# Fitting a minibinder to a periplasmic heavy metal sensor

How do you grip a surface where oily side chains sit among charged ones? Covering the first sheds water favorably, while burying the second without a partner is costly. That is the problem this site poses on a periplasmic heavy metal sensor from a Xanthomonadales bacterium. Our binder has 91 residues and meets it mainly with two helices and their connecting loop.

All structures and outcomes here are computed, so real binding may differ.

Target sequence: MKWLYLSMLLPVIAVAGPEQSPYSGQQSRPIKALSASQVKAYLEGQGMGYAKPAELNHYPGPRHVLELAGQLKLSASQLRQTRETERRMKESASALGAQLVELERSLDEAFASGQIDDDSLAGKIMQIAELDGQIRLAHLAAHLEMRRLLSSEQIVLYDQLRGYGSRHSREDHPSHEGAGHSH

Starting binder: SFPGAMGIEDLLVLAEAVLNSPVRRNFLRSLADNLERAEGGDLSEPARRLIAALRRLADAPIPDKEEARRQMRELRREYDRFMADYRRAQQ

Co-folded model of the target and the binder:
């Protein structure tokens, strides 16, 4: 009878310090589920990782294509269309993002006021999920447009400039000026 | 640190982010309501003024650039007064 006895005599567990909730410090947020940076990102139509499946599988995004326009040697027509694609994507994503922020605010208020039940909760969650899907679609659809607009050579160069490189490359020499090689 | 003020440090960033957004009214009202709840209903004068400023901003028309700068300067003044008072109360 020693370990139980030692545990009770040694408040080591208590001295190990209280483990704070991962939510600690967030209780004063106006929307507890969203950080200030997330609210800003939604309102500005930022990517927030929604387009990762496209970006990392050789479907470039319009924002970074614009940033690399000179290096990718975009034609005047490609540049114009890329700007339009980016504009439409941002307008749609920011408008939908504002709606999502409002629904999250409404959900937070329903909990704060105690005016929430199973049916209203389910309804709000389904609306939030629908908006999230629409935001994701807005970003991914823009990447589909970019894939159709750019040449395969421009897409390969885009991936290299973004630091993705060929994962299966066995290149013996670089295929572009200044590009490294992967082995 | 001050747990009640941790979200408050983002107040000006959030207010500026929503100033020209369709969520402006509801969001700024929620900021004011949350601050009022956190103070526990016994509001200091700086807290009352900050809460009132947020509510006035929520109800104001959507601003052009110059008016937006004016609104944010006014809100910052009330925020600074609140934070100064809050820090004195922590000592």
């Amino acid at each position: 009878m020693k370990w139980l006895y030692l545990s009770m005599l040694l408040p080591v567990i208590a001295v190990a310090g209280p483990e704070q909730s991962p939510y600690s410090g967030q209780q004063s947020r106006p929307i507890k589920a969203l950080s200030a940076s997330q609210v800003k990102a939604y309102l500005e139509g930022q990517g927030m990782g929604y387009a990762k499946p496209a970006e990392l599988n050789h479907y470039p995004g319009p924002r970074h294509v614009l940033e690399l326009a000179g290096q990718l040697k975009l034609s005047a027509s490609q540049l114009r269309q890329t700007r339009e694609t980016e504009r439409r994507m941002k307008e749609s994503a920011s408008a939908l993002g504002a709606q999502l922020v409002e629904l999250e605010r409404s959900l937070d208020e329903a909990f704060a006021s105690g005016q929430i039940d199973d049916d209203s909760l389910a309804g709000k969650i389904m609306q939030i999920a629908e908006l999230d899907g629409q935001i994701r679609l807005a970003h991914l659809a823009a990447h589909l447009e970019m894939r159709r607009l750019l040449s395969s050579e421009q897409i390969v160069l885009y991936d290299q400039l973004r630091g993705y490189g060929s994962r299966h490359s066995r290149e013996d020499h670089p295929s572009h000026e200044g590009a490294g090689h992967s082995h | 640190s001050f747990p009640g003020a941790m979200g408050i440090e983002d107040l000006l960033v959030l207010a500026e982010a929503v100033l020209n957004s369709p969520v402006r009214r509801n969001f700024l009202r929620s900021l004011a309501d949350n601050l009022e709840r956190a103070e526990g209903g016994d509001l200091s004068e700086p807290a009352r003024r900050l809460i009132a400023a947020l509510r006035r901003l929520a109800d104001a028309p959507i601003p052009d650039k110059e008016e937006a700068r004016r609104q944010m300067r006014e809100l910052r003044r009330e925020y600074d007064r609140f934070m100064a008072d809050y820090r004195r109360a922590q000592q």

Each round mutates the binder and compares the result with the baseline, the best design so far.

## Round 1: L to E at position 14, N to Q at position 34

Does this pair strengthen binding? No, predicted binding weakens, and no reliable pose emerges. Binder L14 lies against target P30, A36 and V39, a nonpolar patch that probably suits glutamate poorly. Binder N34 hydrogen-bonds to the backbone of target R29, which the longer glutamine may overshoot.

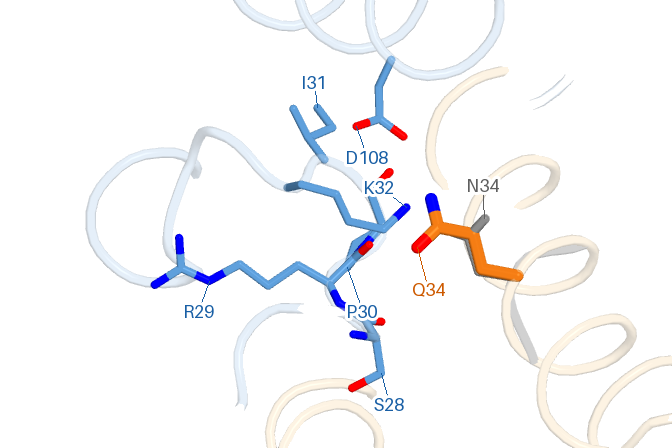
N to Q at position 34, overlaid on the earlier pose near target S28, R29 and P30, with the old side chain gray, the new one orange and target residues blue. In every panel, a dashed line is a polar contact in that particular model; only those that persist from model to model count as bonds in the text.

## Round 2: S to R at position 30, L to M at position 31

Does affinity rise, fall or hold? It is predicted to fall, leaving the pose uncertain. Binder S30 hydrogen-bonds to target R105, so arginine would bring like charges together. Methionine may also cover target P30 less snugly than leucine.

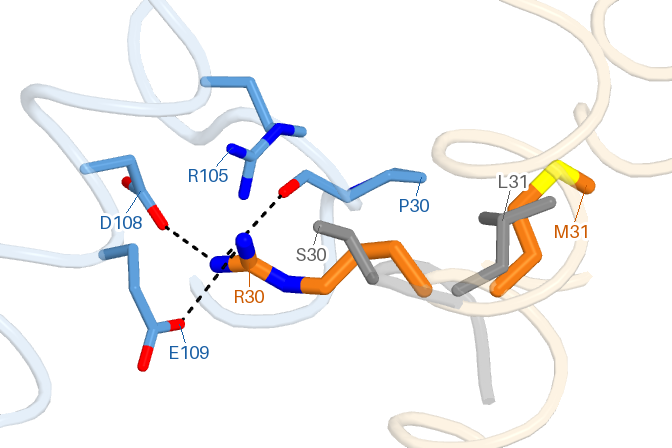
S to R at position 30 and L to M at position 31, near target P30 and R105.

## Round 3: G to Y at position 7, V to I at position 23, S to F at position 30, A to Q at position 38

Do these mutations sacrifice binding strength? No, predicted strength improves, and this becomes the baseline. In the first helix, Y7 trades glycine's backbone hydrogen bond to target S28 for packing against S28 and P30. In the loop, I23 keeps target L43 and A98 and adds V101 and E102.

In the second helix, F30 gives up serine's hydrogen bond but covers target P30, I31 and R105, while Q38 grazes target S28. Binder N26 loses its contacts with target E102 and R105. Broader packing seems to outweigh the lost hydrogen bonds, though no single mutation can claim the gain.

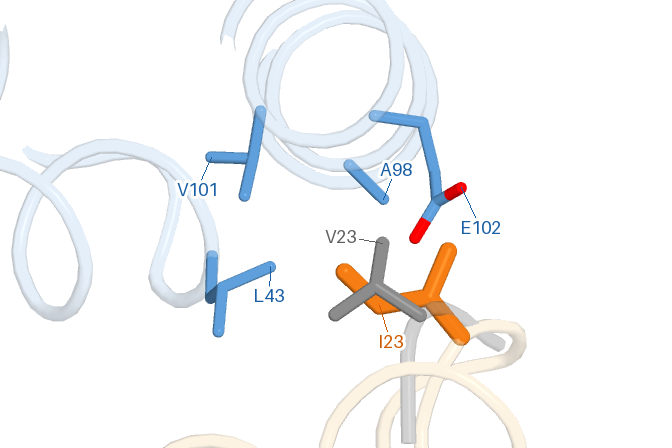
V to I at position 23, beside target L43, A98, V101 and E102.

## Round 4: F to I at position 30, L to I at position 31

Do two isoleucines bind more tightly than the baseline? No, predicted binding is much weaker, with no dependable pose. Both original residues touch target P30. Isoleucine is also oily, but it lacks the ring's reach and branches near the backbone, so shape may be the trouble.

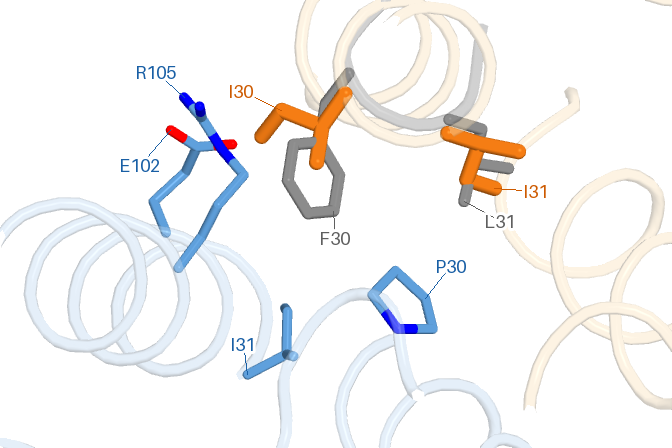
F to I at position 30 and L to I at position 31, overlaid on the earlier pose near target P30, I31 and R105.

## Round 5: Y to W at position 7, L to I at position 14, V to L at position 18, F to D at position 30

Where does this set leave affinity? Far lower in the prediction, without a settled pose. Aspartate might pair with target R105, but cannot replace a ring over P30 and I31. The other mutations reshape residues touching target S28, P30, A36, V39 and L43, so blame is hard to assign.

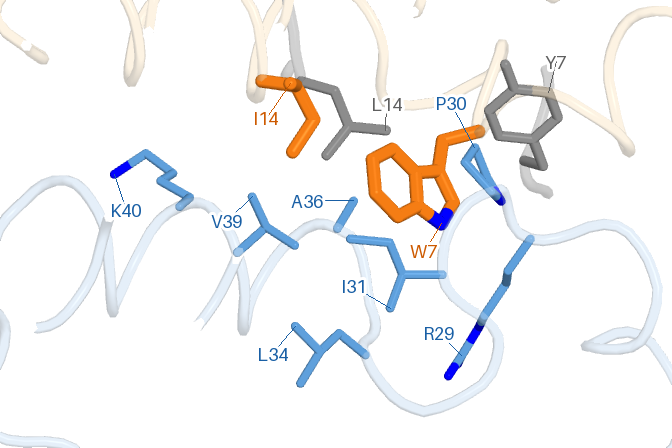
Y to W at position 7 and L to I at position 14, near target P30, A36 and V39.

## Round 6: D to M at position 10, I to L at position 23

Does this pair cost binding strength? Yes, the predicted loss is large and the pose unreliable. Binder D10 rests on target A36, and I23 fits among target L43, A98, V101 and E102. Leucine's different branching may spoil that fit, or methionine may be unwelcome at 10.

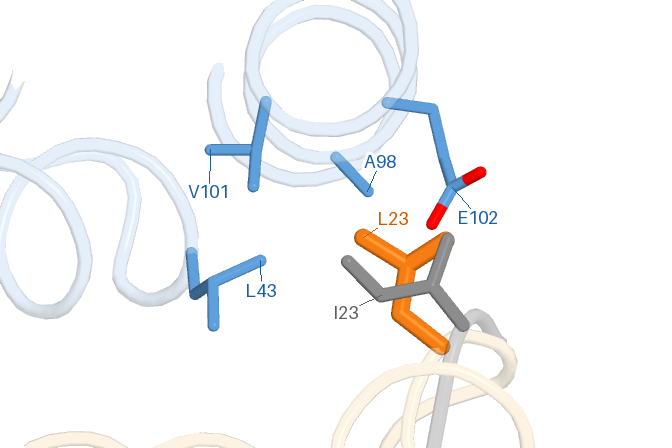
I to L at position 23, overlaid on the earlier pose beside target L43, A98, V101 and E102.

## Round 7: F to Y at position 2, F to I at position 27, F to K at position 30, Q to E at position 38

Does stronger binding follow? No, predicted binding drops sharply, with no clear placement. Binder positions 2 and 38 make little or no contact. The likelier causes are losing both rings over target I31 and putting lysine beside the positive target R105.

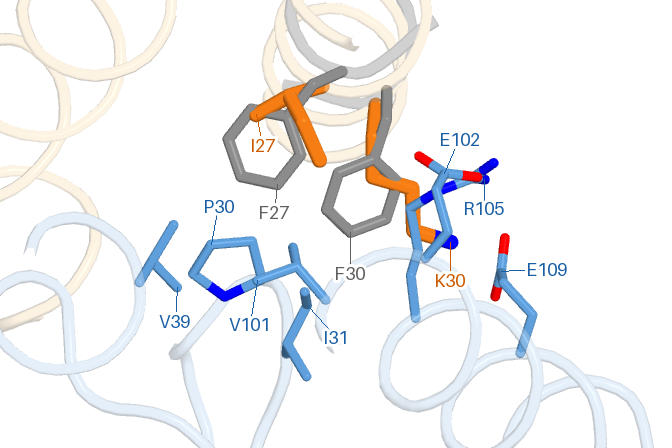
F to K at position 30 and F to I at position 27, overlaid on the earlier pose near target I31, V101 and R105.

## Round 8: E to L at position 39, Y to H at position 79

Is affinity enhanced, reduced or unchanged? The prediction has it enhanced, and both mutations join the baseline. Neither position, in the second and fourth helices, steadily touches the target before or after. Binder Q38 now packs against target S28, but any link is indirect.

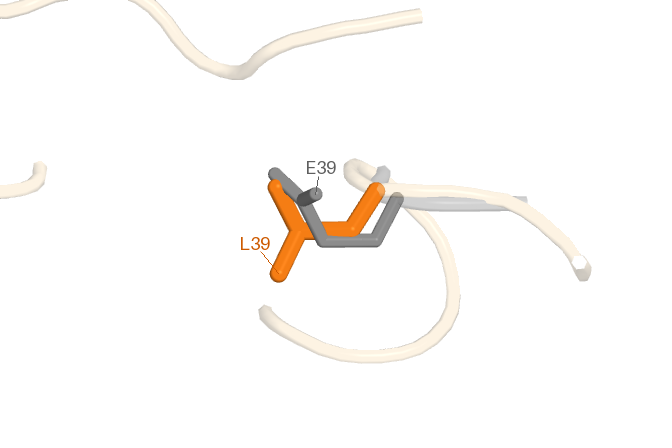
E to L at position 39, with no target residue close enough to draw.

## Round 9: D to E at position 10, I to M at position 23

Is any strength given up? Yes, predicted binding weakens. E10 still touches target A36, now joined by binder V13. M23 keeps target A98 and V101 but loses L43 and E102, and binder F27 lets go of V101. Flexible methionine seems to fill this spot less well.

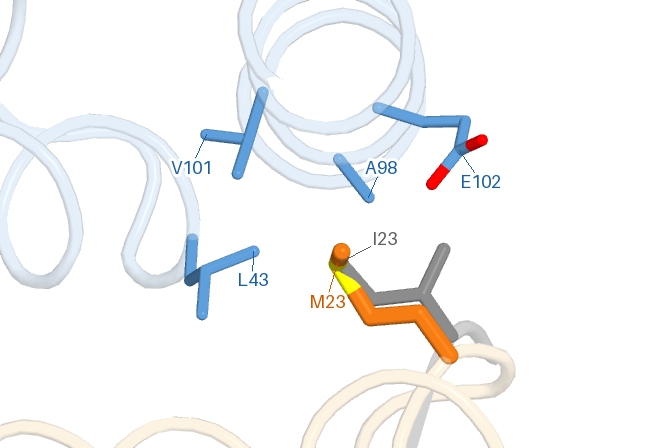
I to M at position 23, beside target L43, A98, V101 and E102.

## Round 10: N to R at position 26, Q to M at position 38

Does this beat the baseline? No, binding is predicted to weaken. R26 forms a salt bridge with target E102 where asparagine had no steady contact. But M38 only brushes target S28, losing glutamine's hydrogen bond to its backbone. The salt bridge may not repay that loss.

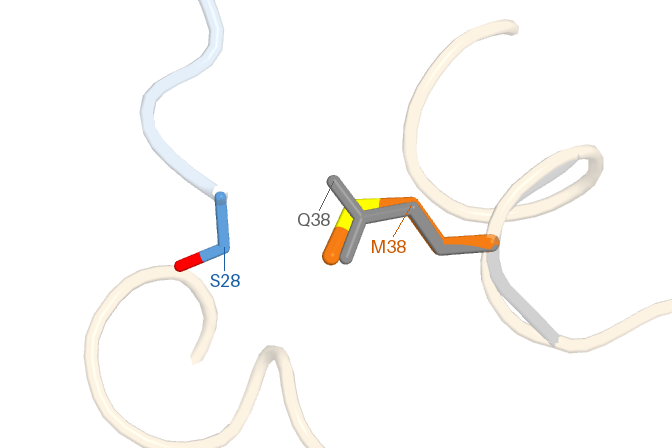
Q to M at position 38 near target S28, with the old binder overlaid on the new pose.

## Round 11: Y to F at position 7, D to F at position 10

Which way does affinity move? Steeply down in the prediction, with no trustworthy pose. Position 7 keeps a ring for target S28 and P30 but loses its hydroxyl. Position 10, against target A36, swaps a small acid for oily bulk, echoing round 6.

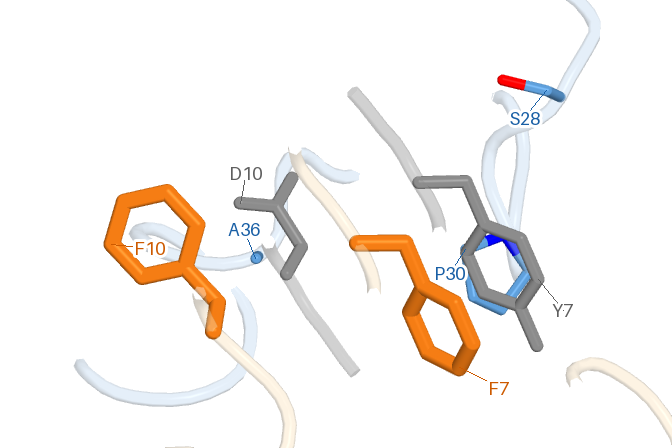
Y to F at position 7 and D to F at position 10, near target S28, P30 and A36.

## Round 12: L to F at position 14, F to L at position 30

Does this exchange sacrifice strength? Yes, a great deal by prediction. F14 adds target P30 and S35 to A36 and V39, and binder V13, S21 and F27 gain contacts too. L30, however, keeps target P30 and R105 while losing I31. Extra touching need not mean a better fit.

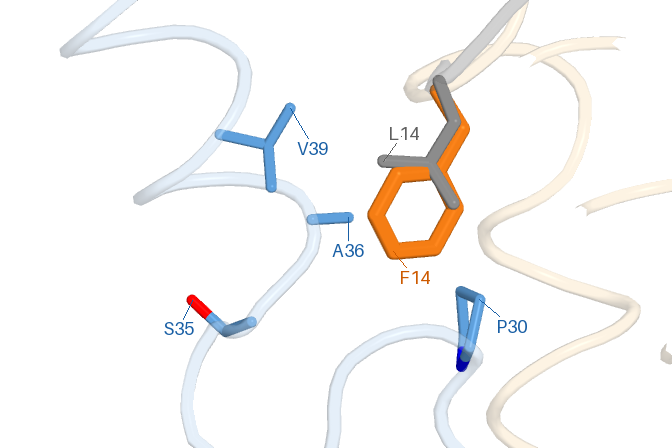
L to F at position 14, beside target P30, S35, A36 and V39.

## Round 13: Y to G at position 7, V to D at position 18

Does binding tighten? No, it is predicted to be far weaker, and the pose is unresolved. Glycine removes the ring from target S28 and P30, while aspartate offers charge to the oily target L43. Both plausibly hurt.

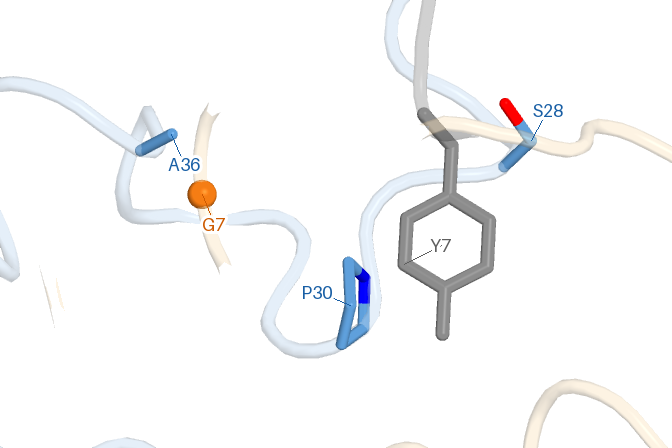
Y to G at position 7, overlaid on the earlier pose near target S28 and P30.

## Round 14: F to G at position 30, L to Q at position 31

Is this a gain, a loss or a tie for affinity? A large predicted loss, with a shifted pose. Q31 still touches target P30, but G30 holds nothing, probably leaving a gap. Binder Y7 picks up target R29, while binder I23, N34 and Q38 each lose an interaction.

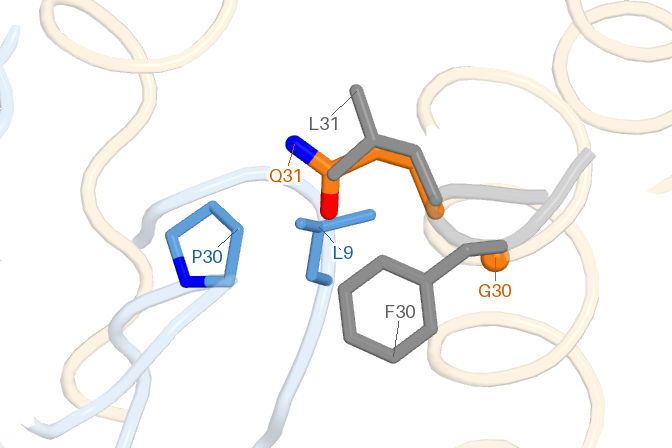
F to G at position 30 and L to Q at position 31 near target P30, with the old binder overlaid on the new pose.

## Round 15: M to A at position 6, L to I at position 11

Does binding suffer? No, predicted strength improves, making this the baseline. Neither first-helix position has a steady target contact before or after. Binder Q38 gains another hydrogen bond to target S28, perhaps through a subtle repositioning.

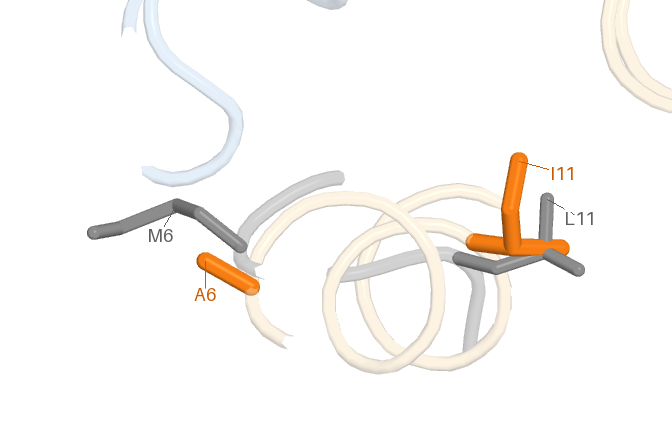
M to A at position 6 and L to I at position 11, with no target residue close enough to draw.

## Round 16: P to Y at position 3, Y to R at position 7, L to M at position 31, N to H at position 34

Is binding stronger than the baseline's? No, it is predicted to be much weaker. R7 and M31 both lose target P30, and Y3 loses proline's faint touch on target S28. H34 gains a hydrogen bond to that serine's backbone and binder F30 reaches target E109, but binder Q38 loses both its hydrogen bonds. Uncovering P30 may be the main cost.

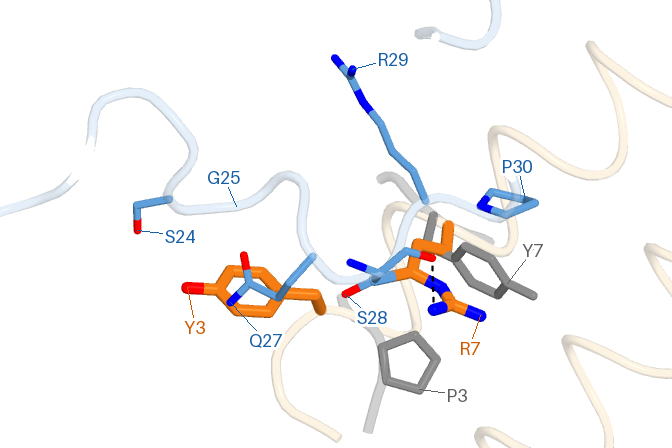
Y to R at position 7 and P to Y at position 3, near target S28, R29 and P30.

## Round 17: I to L at position 8, R to E at position 25

Does affinity go up, go down or stay put? Up, by prediction, and both mutations are kept. Neither helical position steadily contacts the target in either form, and binder Q38 loses its extra hydrogen bond to target S28. The contacts do not explain this gain.

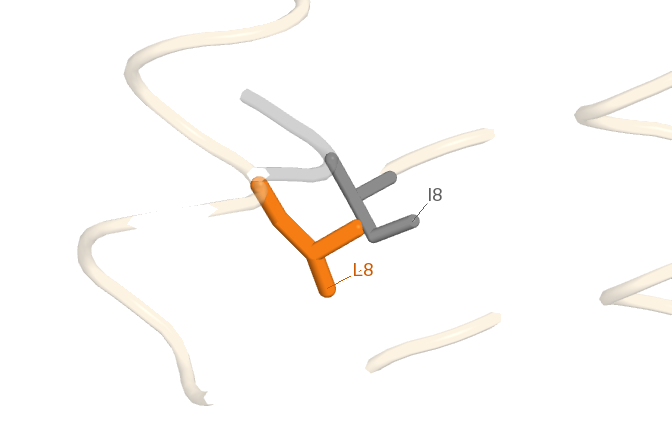
I to L at position 8, with no target residue close enough to draw.

## Round 18: F to K at position 2, L to F at position 14, F to L at position 27, M to I at position 83

Is strength sacrificed? Yes, heavily in the prediction, with no convincing pose. Binder positions 2 and 83 have no steady target contact to lose. F14 may crowd target A36 and V39, while L27 removes the ring covering target I31, V101 and R105.

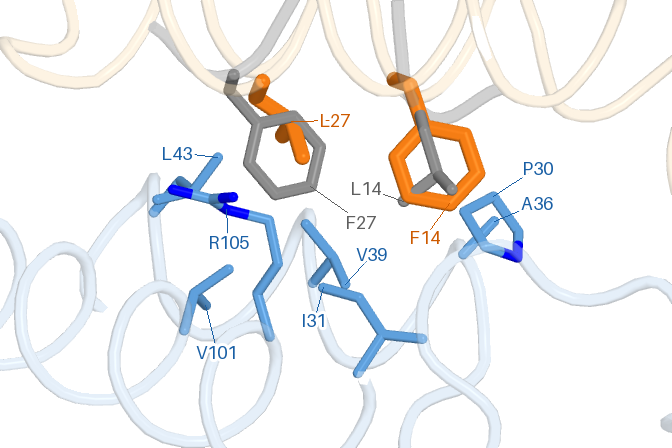
L to F at position 14 and F to L at position 27, near target I31, A36, V39 and V101.

## What this target wants

The best design is that of round 17, which also carries the mutations from rounds 3, 8 and 15. It is predicted to bind far better than the start, with a confidently modelled interface.

Final binder: SFPGAAYLEDILVLAEAVLNSPIRENFLRFLADNLERQLGGDLSEPARRLIAALRRLADAPIPDKEEARRQMRELRREHDRFMADYRRAQQ

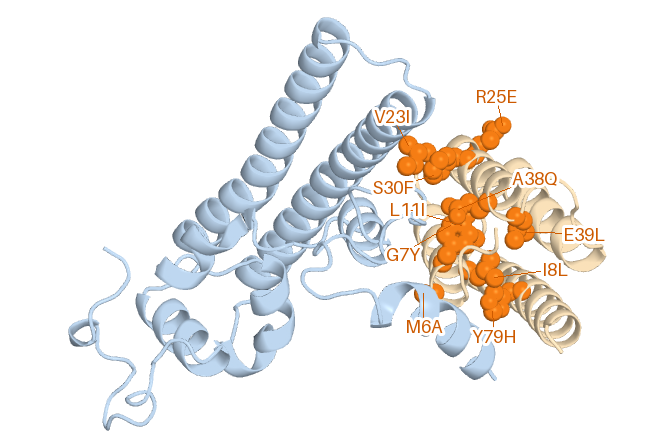
The final complex, with the target pale blue, the binder pale orange and side chains that differ from the start as orange spheres.

The predictions favor surrounding target P30 and I31 with rings and shaped hydrophobes: binder Y7, F27, F30 and L31. Along the target's helices, they favor leucine at binder position 14 against A36 and V39, valine at 18 against L43, and isoleucine at 23 bridging L43, A98 and V101. At the edges, they favor a small acid at binder position 10, asparagine at 34 against target P30, and glutamine at 38 hydrogen-bonding to the backbone of target S28.

They disfavor charge on the oily patches, smaller side chains at binder positions 27 and 30, and oily bulk at 10 and 14. Even conservative swaps at the interface deserve caution, while positions away from it are worth exploring. Because mutations always come in groups here, each single-position preference remains an inference.